# Side-chain substitutions in a nanobody against Kyrpidia thymidine kinase

The site on thymidine kinase from Kyrpidia posed a mixed chemical problem. An alanine- and leucine-rich helix lay beside a strand and loops bearing charged groups, so a binder had to cover nonpolar surface while satisfying polar neighbors. All structures and binding effects described here, however plausible, were computed and not measured.

Target sequence: MKTVKAAMRPGTSILIVGAMGVGKTTTARVLEQNYGYRRYSLAEPIHRVVETAFPWLKDEAKSIRRTYLQRTGAFLRSFVPNPILRHAEAALENSTGPLVIDDGRTVEEAEWARERGMAVVVLTCEDDERRRRLLARDGALPGPIAFKDATEQEWTRVQAPRVDTTHLSPAEAALALLAAIDL

Starting nanobody sequence: QVQLQESGGGLVQAGGSLRVSCAASGRSLSGYTMAWFRQAPGKEREFLAAMFRNGSPLYGDSVRGRFTISRDYAKNSVDLQLDGLRPEDTAVYYCAAIDARYFSIRPEMYDYWGQGTQVTVSS

Predicted complex (target, then binder):
Amino acid sequence: MKTVKAAMRPGTSILIVGAMGVGKTTTARVLEQNYGYRRYSLAEPIHRVVETAFPWLKDEAKSIRRTYLQRTGAFLRSFVPNPILRHAEAALENSTGPLVIDDGRTVEEAEWARERGMAVVVLTCEDDERRRRLLARDGALPGPIAFKDATEQEWTRVQAPRVDTTHLSPAEAALALLAAIDL
Amino acid sequence: QVQLQESGGGLVQAGGSLRVSCAASGRSLSGYTMAWFRQAPGKEREFLAAMFRNGSPLYGDSVRGRFTISRDYAKNSVDLQLDGLRPEDTAVYYCAAIDARYFSIRPEMYDYWGQGTQVTVSS
Repeated sequence: MKTVKAAMRPGTSILIVGAMGVGKTTTARVLEQNYGYRRYSLAEPIHRVVETAFPWLKDEAKSIRRTYLQRTGAFLRSFVPNPILRHAEAALENSTGPLVIDDGRTVEEAEWARERGMAVVVLTCEDDERRRRLLARDGALPGPIAFKDATEQEWTRVQAPRVDTTHLSPAEAALALLAAIDL
Repeated sequence: QVQLQESGGGLVQAGGSLRVSCAASGRSLSGYTMAWFRQAPGKEREFLAAMFRNGSPLYGDSVRGRFTISRDYAKNSVDLQLDGLRPEDTAVYYCAAIDARYFSIRPEMYDYWGQGTQVTVSS
């Protein structure tokens, strides 16, 4: 009991914000495996639509699948209210324990999370290490423009505690994240 | 701006203990994440321990179980208790601070540094 809840009240859900390659998902897995969190992805409804509507894409190149995901996401976000956040809200309401959402990117998402009493934490990582992680994960790097793209930099405007994951193990990142939440 | 001054270094025999202290002036420690690093000759600075604003510690792998970080608000100081010292712990020990909203184990991320205190562990 005492070791798991050092920084937070029980049941506080978390939004992790950060650019690609900072370790959001690996940190969230530790929270799920060791701290009683359940992972949820904002992109989940997008993936479900794509997998249902375009099942043949499972055999296509990763870049082609990414295009369909991007277009489907844009389509879903064109509705008011935003169905991506409506699905996330339902996941929060239906969860019996705290959630960790591992793919936060925007100021809107951070504000949404705060309005629901969630904690928001930004993960950062030095650019060379992010490149290394992305190469190891994907076998290729995004281009320099995509890597530094404005949409990959929107996290810089999110006002929340920041944990630099450079040279941290996932377990260390999870501990630092939990300590930082008590802001 | 916060100013940091380390003290408490010295010579100690292997297996012994020492307490190094980081006194802060100009600002309260409550606004900062405080960290201890060390640097042996010819090596890069190594993260040892951090104290978050909320009082939680985090330890580097090489010192976990042997070193203990603590905070004293009355003295506005952060101390590192060094137990079970070994000759390889010989180094200059540095205190560092960054805004409380931030954490890193990378030395280059810290804005404020002390001048260091020498710890020497004899065989």

Numbering ran sequentially along each chain, without an antibody scheme. All substitutions were in the nanobody, and each round was compared with the parent sequence, the best design up to that point.

## Round 1: Tyr102Met

Tyr102 in CDR3 packed against target Arg162. A quick pass on Tyr102Met suggested that it helped predicted binding, and it entered the parent sequence.

Met102 only grazed that arginine. Binder Asn54 gained contact with target Leu183 and binder Arg101 with target Ala160, while binder Phe103 lost target Leu168. These scattered changes did not clearly explain the gain.

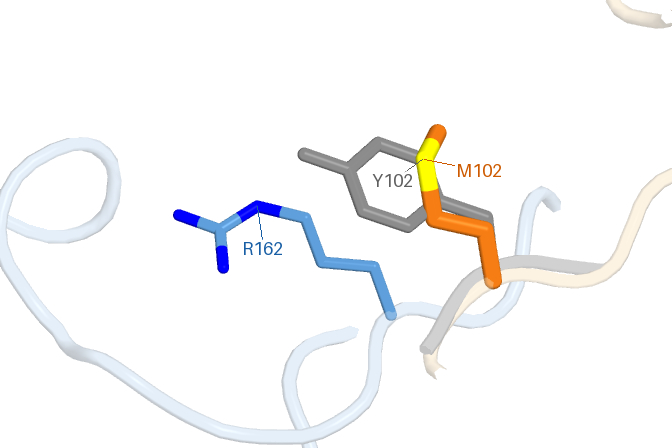
Tyr102Met beside target Arg162, with the old side chain gray, the new one orange and target residues blue. In every panel, a dashed line is a polar contact in that particular model; some don't hold up in repeat predictions, and the text doesn't count them.

## Round 2: Leu58Pro and Phe103Met

Leu58 in CDR2 rested on target Leu175. Phe103 in CDR3 packed against target Ala176 and made backbone hydrogen bonds with target Arg162 and Asp164. Predicted affinity for the variant fell sharply, and it was dropped.

No reliable complex emerged. Proline restricts the backbone and methionine lacks a flat ring, so either could have disturbed packing on the helix.

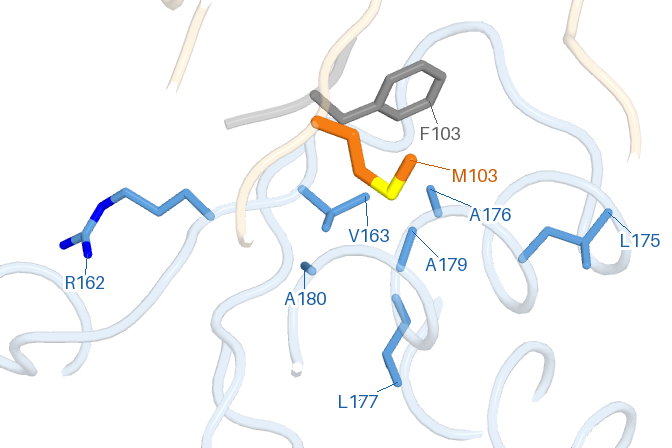
Phe103Met with target Arg162, Val163, Ala176 and Ala180.

## Round 3: Leu58Tyr and Ala100Val

Leu58 contacted target Leu175, while Ala100 in CDR3 just brushed target Leu183. The computed outcome was a large loss of binding, leaving the parent sequence unchanged.

The binding geometry was uncertain. Tyrosine may have been too bulky against the helix, though this pair alone could not assign responsibility.

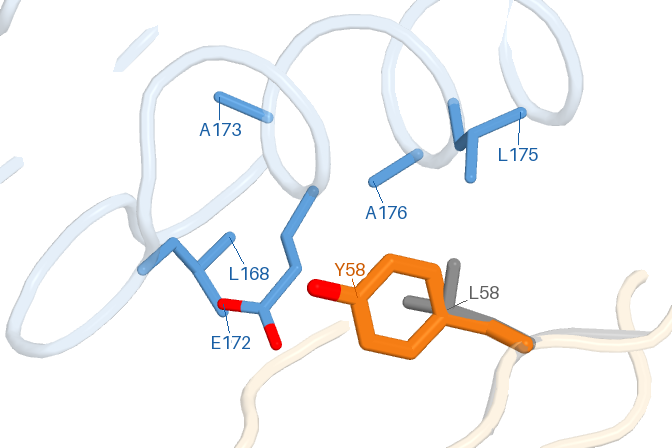
Leu58Tyr, overlaid on the parent's pose, with target Glu172, Leu175 and Ala176.

## Round 4: Arg53Phe and Arg101Tyr

Arg53 in CDR2 lightly touched target Leu183. Arg101 in CDR3 packed on target Ala160 and shared a backbone hydrogen bond with target Arg162. On a quick pass, the pair seemed to hurt modelled binding and was set aside.

The nanobody shifted, and Phe53 found no stable partner. Tyr101 kept the backbone bond but traded target Ala160 for Pro161, perhaps because a rigid ring fitted there less well than a flexible chain.

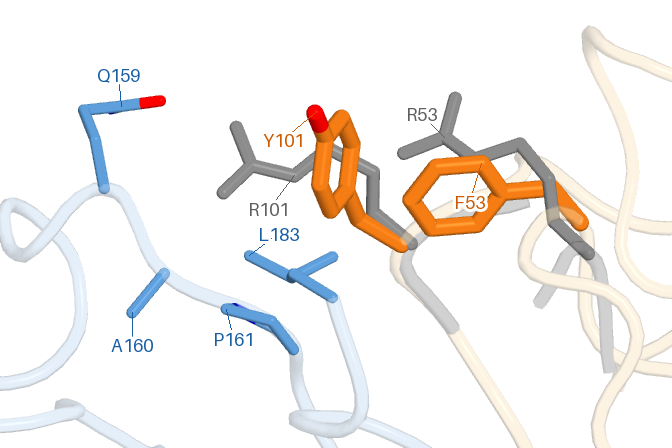
Arg101Tyr and Arg53Phe with target Ala160, Pro161 and Leu183.

## Round 5: Arg101Lys and Phe103Leu

Both original residues hydrogen-bonded to the target strand through their backbones, with Arg101 covering target Ala160 and Phe103 covering target Ala176. Predicted affinity dropped steeply, so neither substitution was kept.

The variant had no dependable placement. Lysine preserved the charge and leucine the hydrophobicity, suggesting that shape mattered at one or both positions.

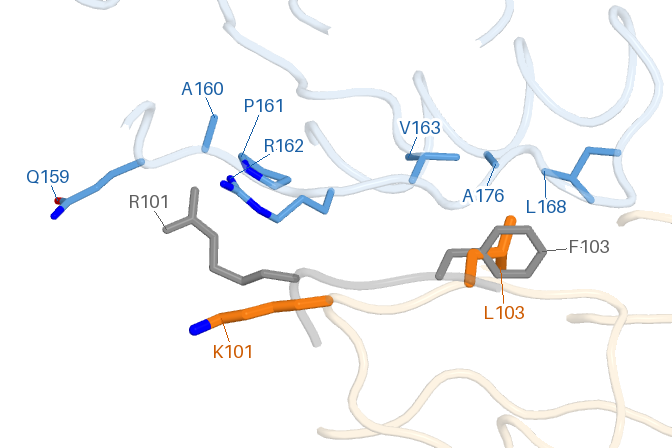
Phe103Leu and Arg101Lys with target Ala160, Arg162 and Ala176.

## Round 6: Ala100Val and Arg101Met

Ala100 grazed target Leu183, and Arg101 lay against target Ala160. The outcome was a predicted gain in binding, and both substitutions joined the parent sequence.

Val100 made no lasting target contact. Met101 retained the backbone bond to target Arg162 and packed on Ala160, Pro161 and Leu183. A flexible, uncharged chain plausibly suited that nonpolar patch, although its effect was not isolated. Valine's acceptance here also pointed toward Tyr58 as the problem in round 3.

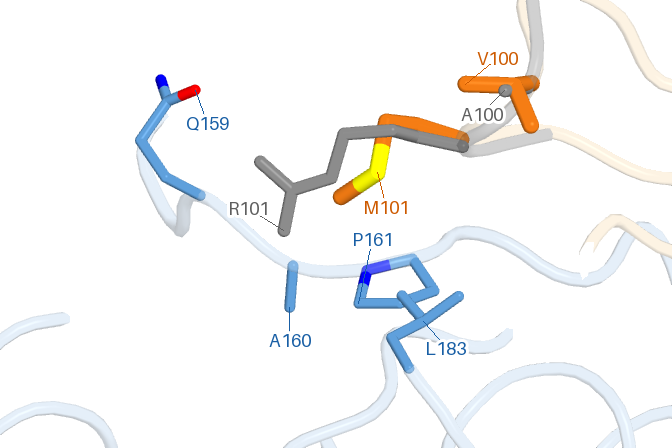
Arg101Met and Ala100Val with target Ala160, Pro161 and Leu183.

## Round 7: Phe52Arg and Ser104Ile

Phe52 in CDR2 covered target Ala176 and Ala179, and Ser104 in CDR3 hydrogen-bonded to target Asp164. A quick pass indicated that the pair badly hurt predicted binding, and it was discarded.

No credible pose was found. Both mismatches could have contributed: a charge was placed against alanines, and the aspartate lost its hydroxyl partner.

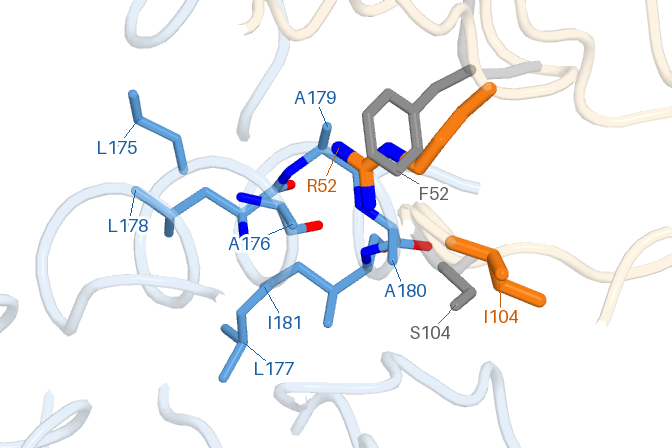
Ser104Ile and Phe52Arg, overlaid on the parent's pose, with target Ala176, Ala179 and Ala180.

## Round 8: Phe103Leu and Arg106Asn

Phe103 linked the target's strand and helix. Arg106 in CDR3 formed a salt bridge with target Asp164 and packed on Glu126, Thr166 and His167. Predicted affinity went far down, and the parent sequence stood.

The complex was poorly defined. Short, neutral asparagine could not reproduce the salt bridge, but the missing ring at 103 was an equally possible cause.

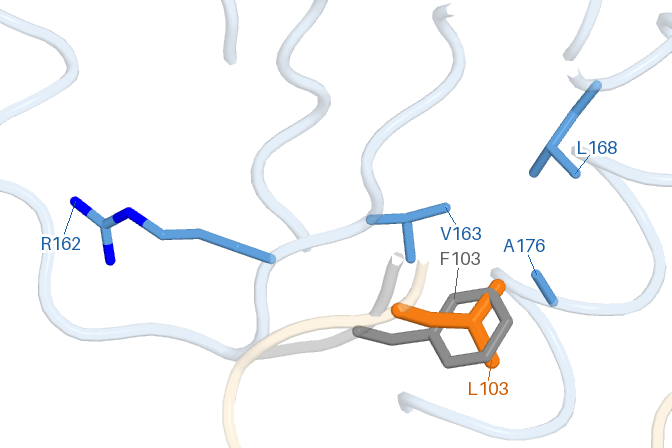
Phe103Leu with target Arg162, Val163, Leu168 and Ala176.

## Round 9: Phe103Asn and Ile105Asp

Phe103 lay on target Ala176, and Ile105 in CDR3 on target His167 and Leu168. The modelled outcome was a severe loss of binding, and the pair was rejected.

The nanobody could not be placed with confidence. Two hydrophobic side chains had gone, and Asp105 may also have been repelled by nearby target Asp164.

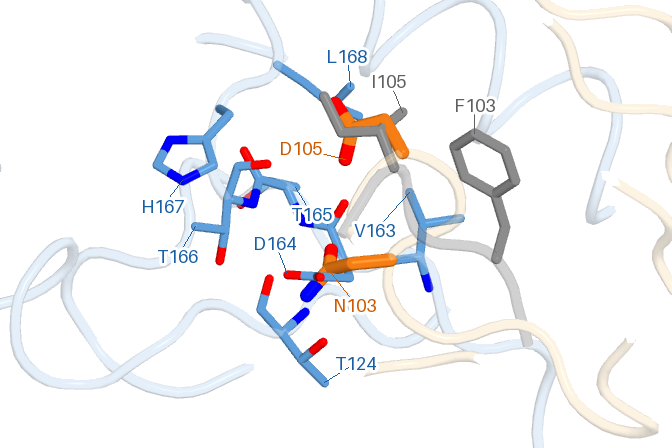
Phe103Asn and Ile105Asp, overlaid on the parent's pose, with target Asp164, His167 and Leu168.

## Round 10: Met101Phe and Phe103Met

Met101 spanned target Ala160, Pro161 and Leu183, while Phe103 touched target Ala176. At a quick pass, the exchange seemed to weaken predicted binding and was not retained.

The backbone bonds survived, but Phe101 packed only on target Pro161, as tyrosine had. Met103 moved to target Val163 and Ala180, and binder Leu58 lost target Leu175. Thinner coverage of the nonpolar surface may have been the cost.

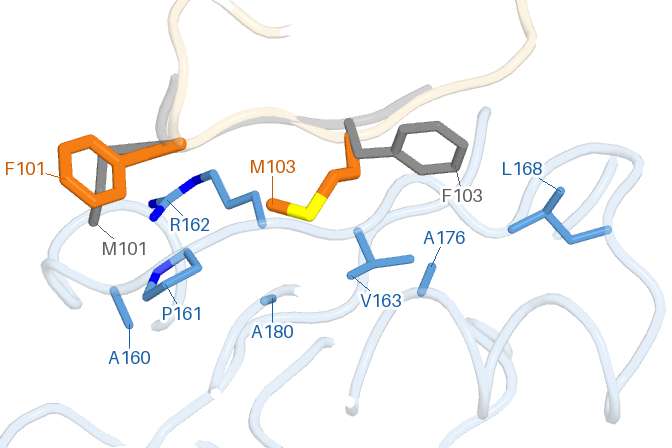
Phe103Met and Met101Phe with target Pro161, Val163, Ala176 and Ala180.

## Round 11: Phe52Leu and Arg106Leu

Phe52 sat on target Ala176 and Ala179, and Arg106 paired with target Asp164. Predicted affinity declined greatly, so the parent sequence was kept.

No trustworthy arrangement resulted. Leucine offered less surface at 52 and no charge at 106, and either deficit might have been responsible.

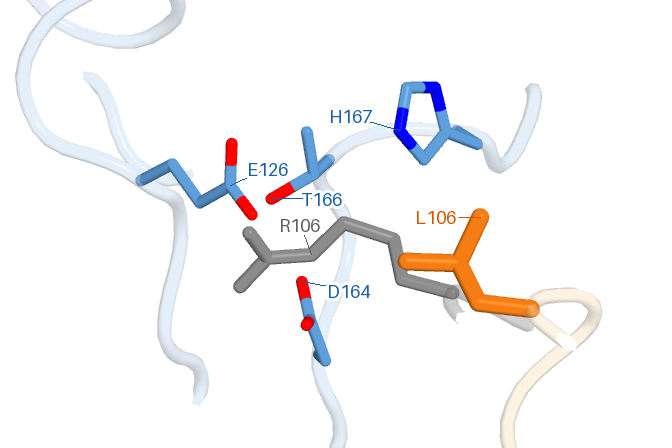
Arg106Leu with target Glu126, Asp164, Thr166 and His167.

## Round 12: Leu58Arg

Leu58 packed against target Leu175 on the helix. The outcome of Leu58Arg was a large predicted loss of binding, and leucine stayed.

This substitution alone was enough to leave the pose unresolved. Together with the proline and tyrosine variants, it suggested that the position needed a nonpolar side chain of leucine's size and shape.

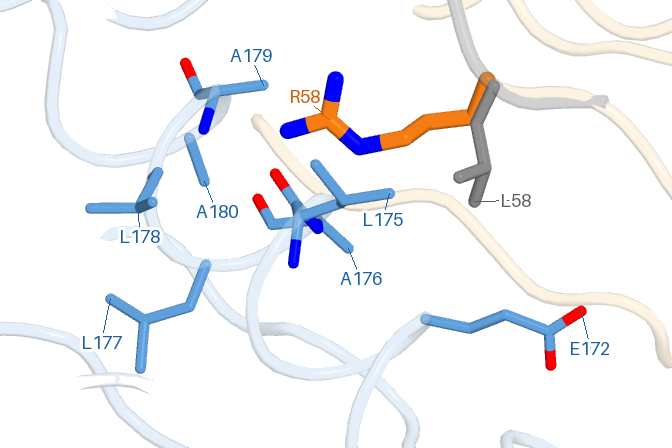
Leu58Arg, overlaid on the parent's pose, with target Glu172, Leu175 and Ala176.

## Round 13: Asn54Trp and Arg106Ser

Asn54 in CDR2 hydrogen-bonded to target Asp182, and Arg106 bridged to target Asp164. A quick pass showed heavy damage to computed binding, and neither substitution advanced.

In a shifted pose, Trp54 touched target Asp182 without the hydrogen bond, and Ser106 scarcely reached target Asp164 and His167. Binder Arg64 lost its salt bridge to target Glu172, while binder Glu108 approached the like-charged target Glu126. Poorer charge pairing probably contributed.

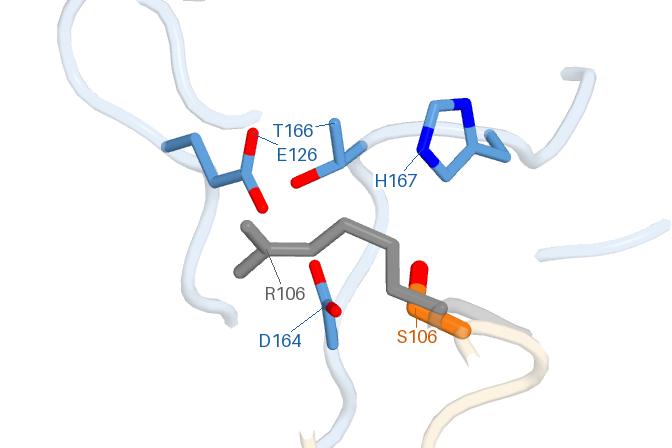
Arg106Ser with target Glu126, Asp164, Thr166 and His167.

## Round 14: Leu58Arg and Arg106Gln

Leu58 met target Leu175, and Arg106 held its salt bridge to target Asp164. Predicted affinity was much lower, and the parent sequence remained.

No convincing complex formed in the model. Since Leu58Arg had done this by itself, little could be concluded about glutamine.

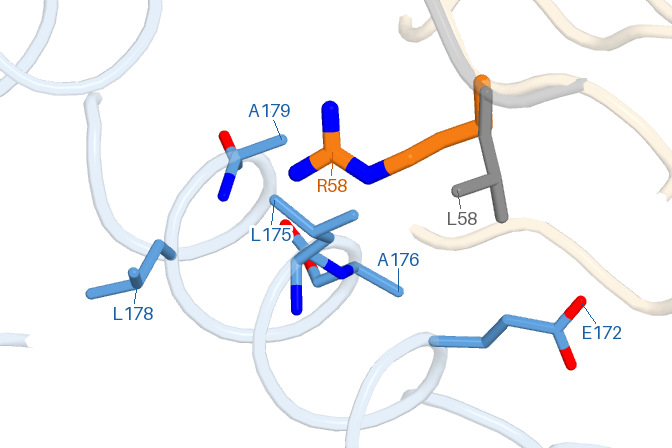
Leu58Arg, overlaid on the parent's pose, with target Glu172, Leu175 and Ala179.

## Round 15: Pro57Thr and Ile105Asn

Pro57 in CDR2 had no consistent target contact, and Ile105 packed on target His167 and Leu168. The computed outcome was a gain in binding, and both substitutions were carried forward.

Asn105 preserved that packing and added a hydrogen bond to the backbone of target His167. Thr57 skimmed target Lys2, Thr3 and Val4. Binder Ser56 gained a hydrogen bond to the target Ala179 backbone, and binder Phe52 left target Ala176 and reached Leu183. The new amide bond, a more flexible CDR2, or both could have helped.

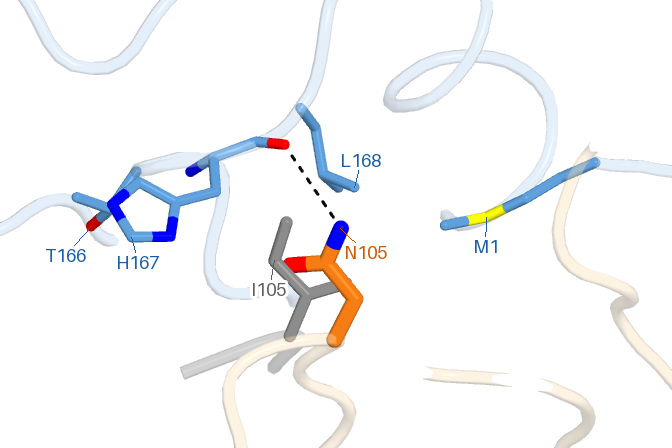
Ile105Asn with target Thr166, His167 and Leu168.

## Round 16: Phe103Gln and Asn105Val

Phe103 packed on target Met1 and Ala176, and Asn105 hydrogen-bonded to the target His167 backbone. On a quick pass, the pair appeared to hurt predicted binding and was left out.

The pose moved. Gln103 kept its backbone bonds but packed only on target Val163, while Val105 touched only target Leu168. Losing the ring's packing and the amide's hydrogen bond offered a likely explanation.

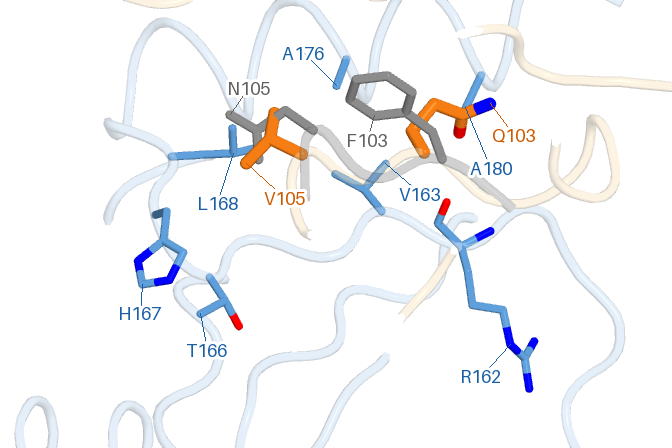
Phe103Gln and Asn105Val with target Val163, His167, Leu168 and Ala176.

## The resulting design

The best design came from round 15 and carried Pro57Thr, Ala100Val, Arg101Met, Tyr102Met and Ile105Asn. It was predicted to bind far better than the starting nanobody, with a confidently modelled interface.

Final sequence: QVQLQESGGGLVQAGGSLRVSCAASGRSLSGYTMAWFRQAPGKEREFLAAMFRNGSTLYGDSVRGRFTISRDYAKNSVDLQLDGLRPEDTAVYYCAAIDVMMFSNRPEMYDYWGQGTQVTVSS

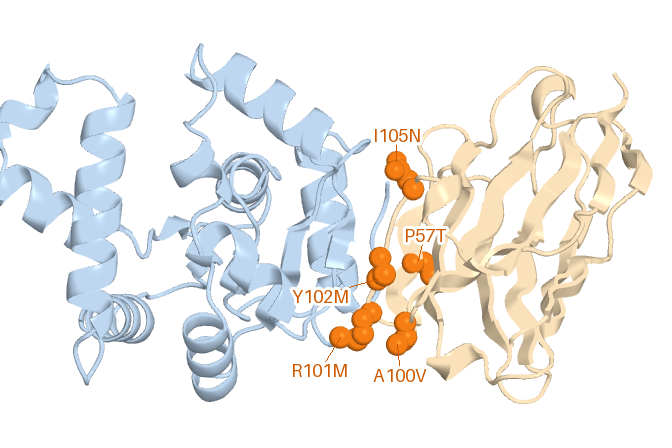
The whole final complex, with the target pale blue, the binder pale orange and side chains differing from the start as orange spheres.

## What the predictions favored

The predictions favored nonpolar cover for the target helix from Leu175 to Ala180, supplied by binder Phe52, Leu58 and Phe103. Binder Asn54 and Ser56 added hydrogen bonds to the target backbone at Ala179.

Along the target strand, the preferred CDR3 paired its backbone with Arg162 and Asp164 and placed flexible Met101 over Ala160, Pro161 and Leu183. The adjoining polar region favored a hydroxyl at binder 104 for target Asp164, a neutral amide at 105 for the target His167 backbone, and arginine at 106 for target Glu126 and Asp164.

The clearest thing to avoid was arginine at binder 58. Predicted binding also fell in every variant that replaced Phe52, Phe103 or Arg106, put a ring at 101, or introduced Ile104 or Asp105, although those substitutions were only tested in pairs.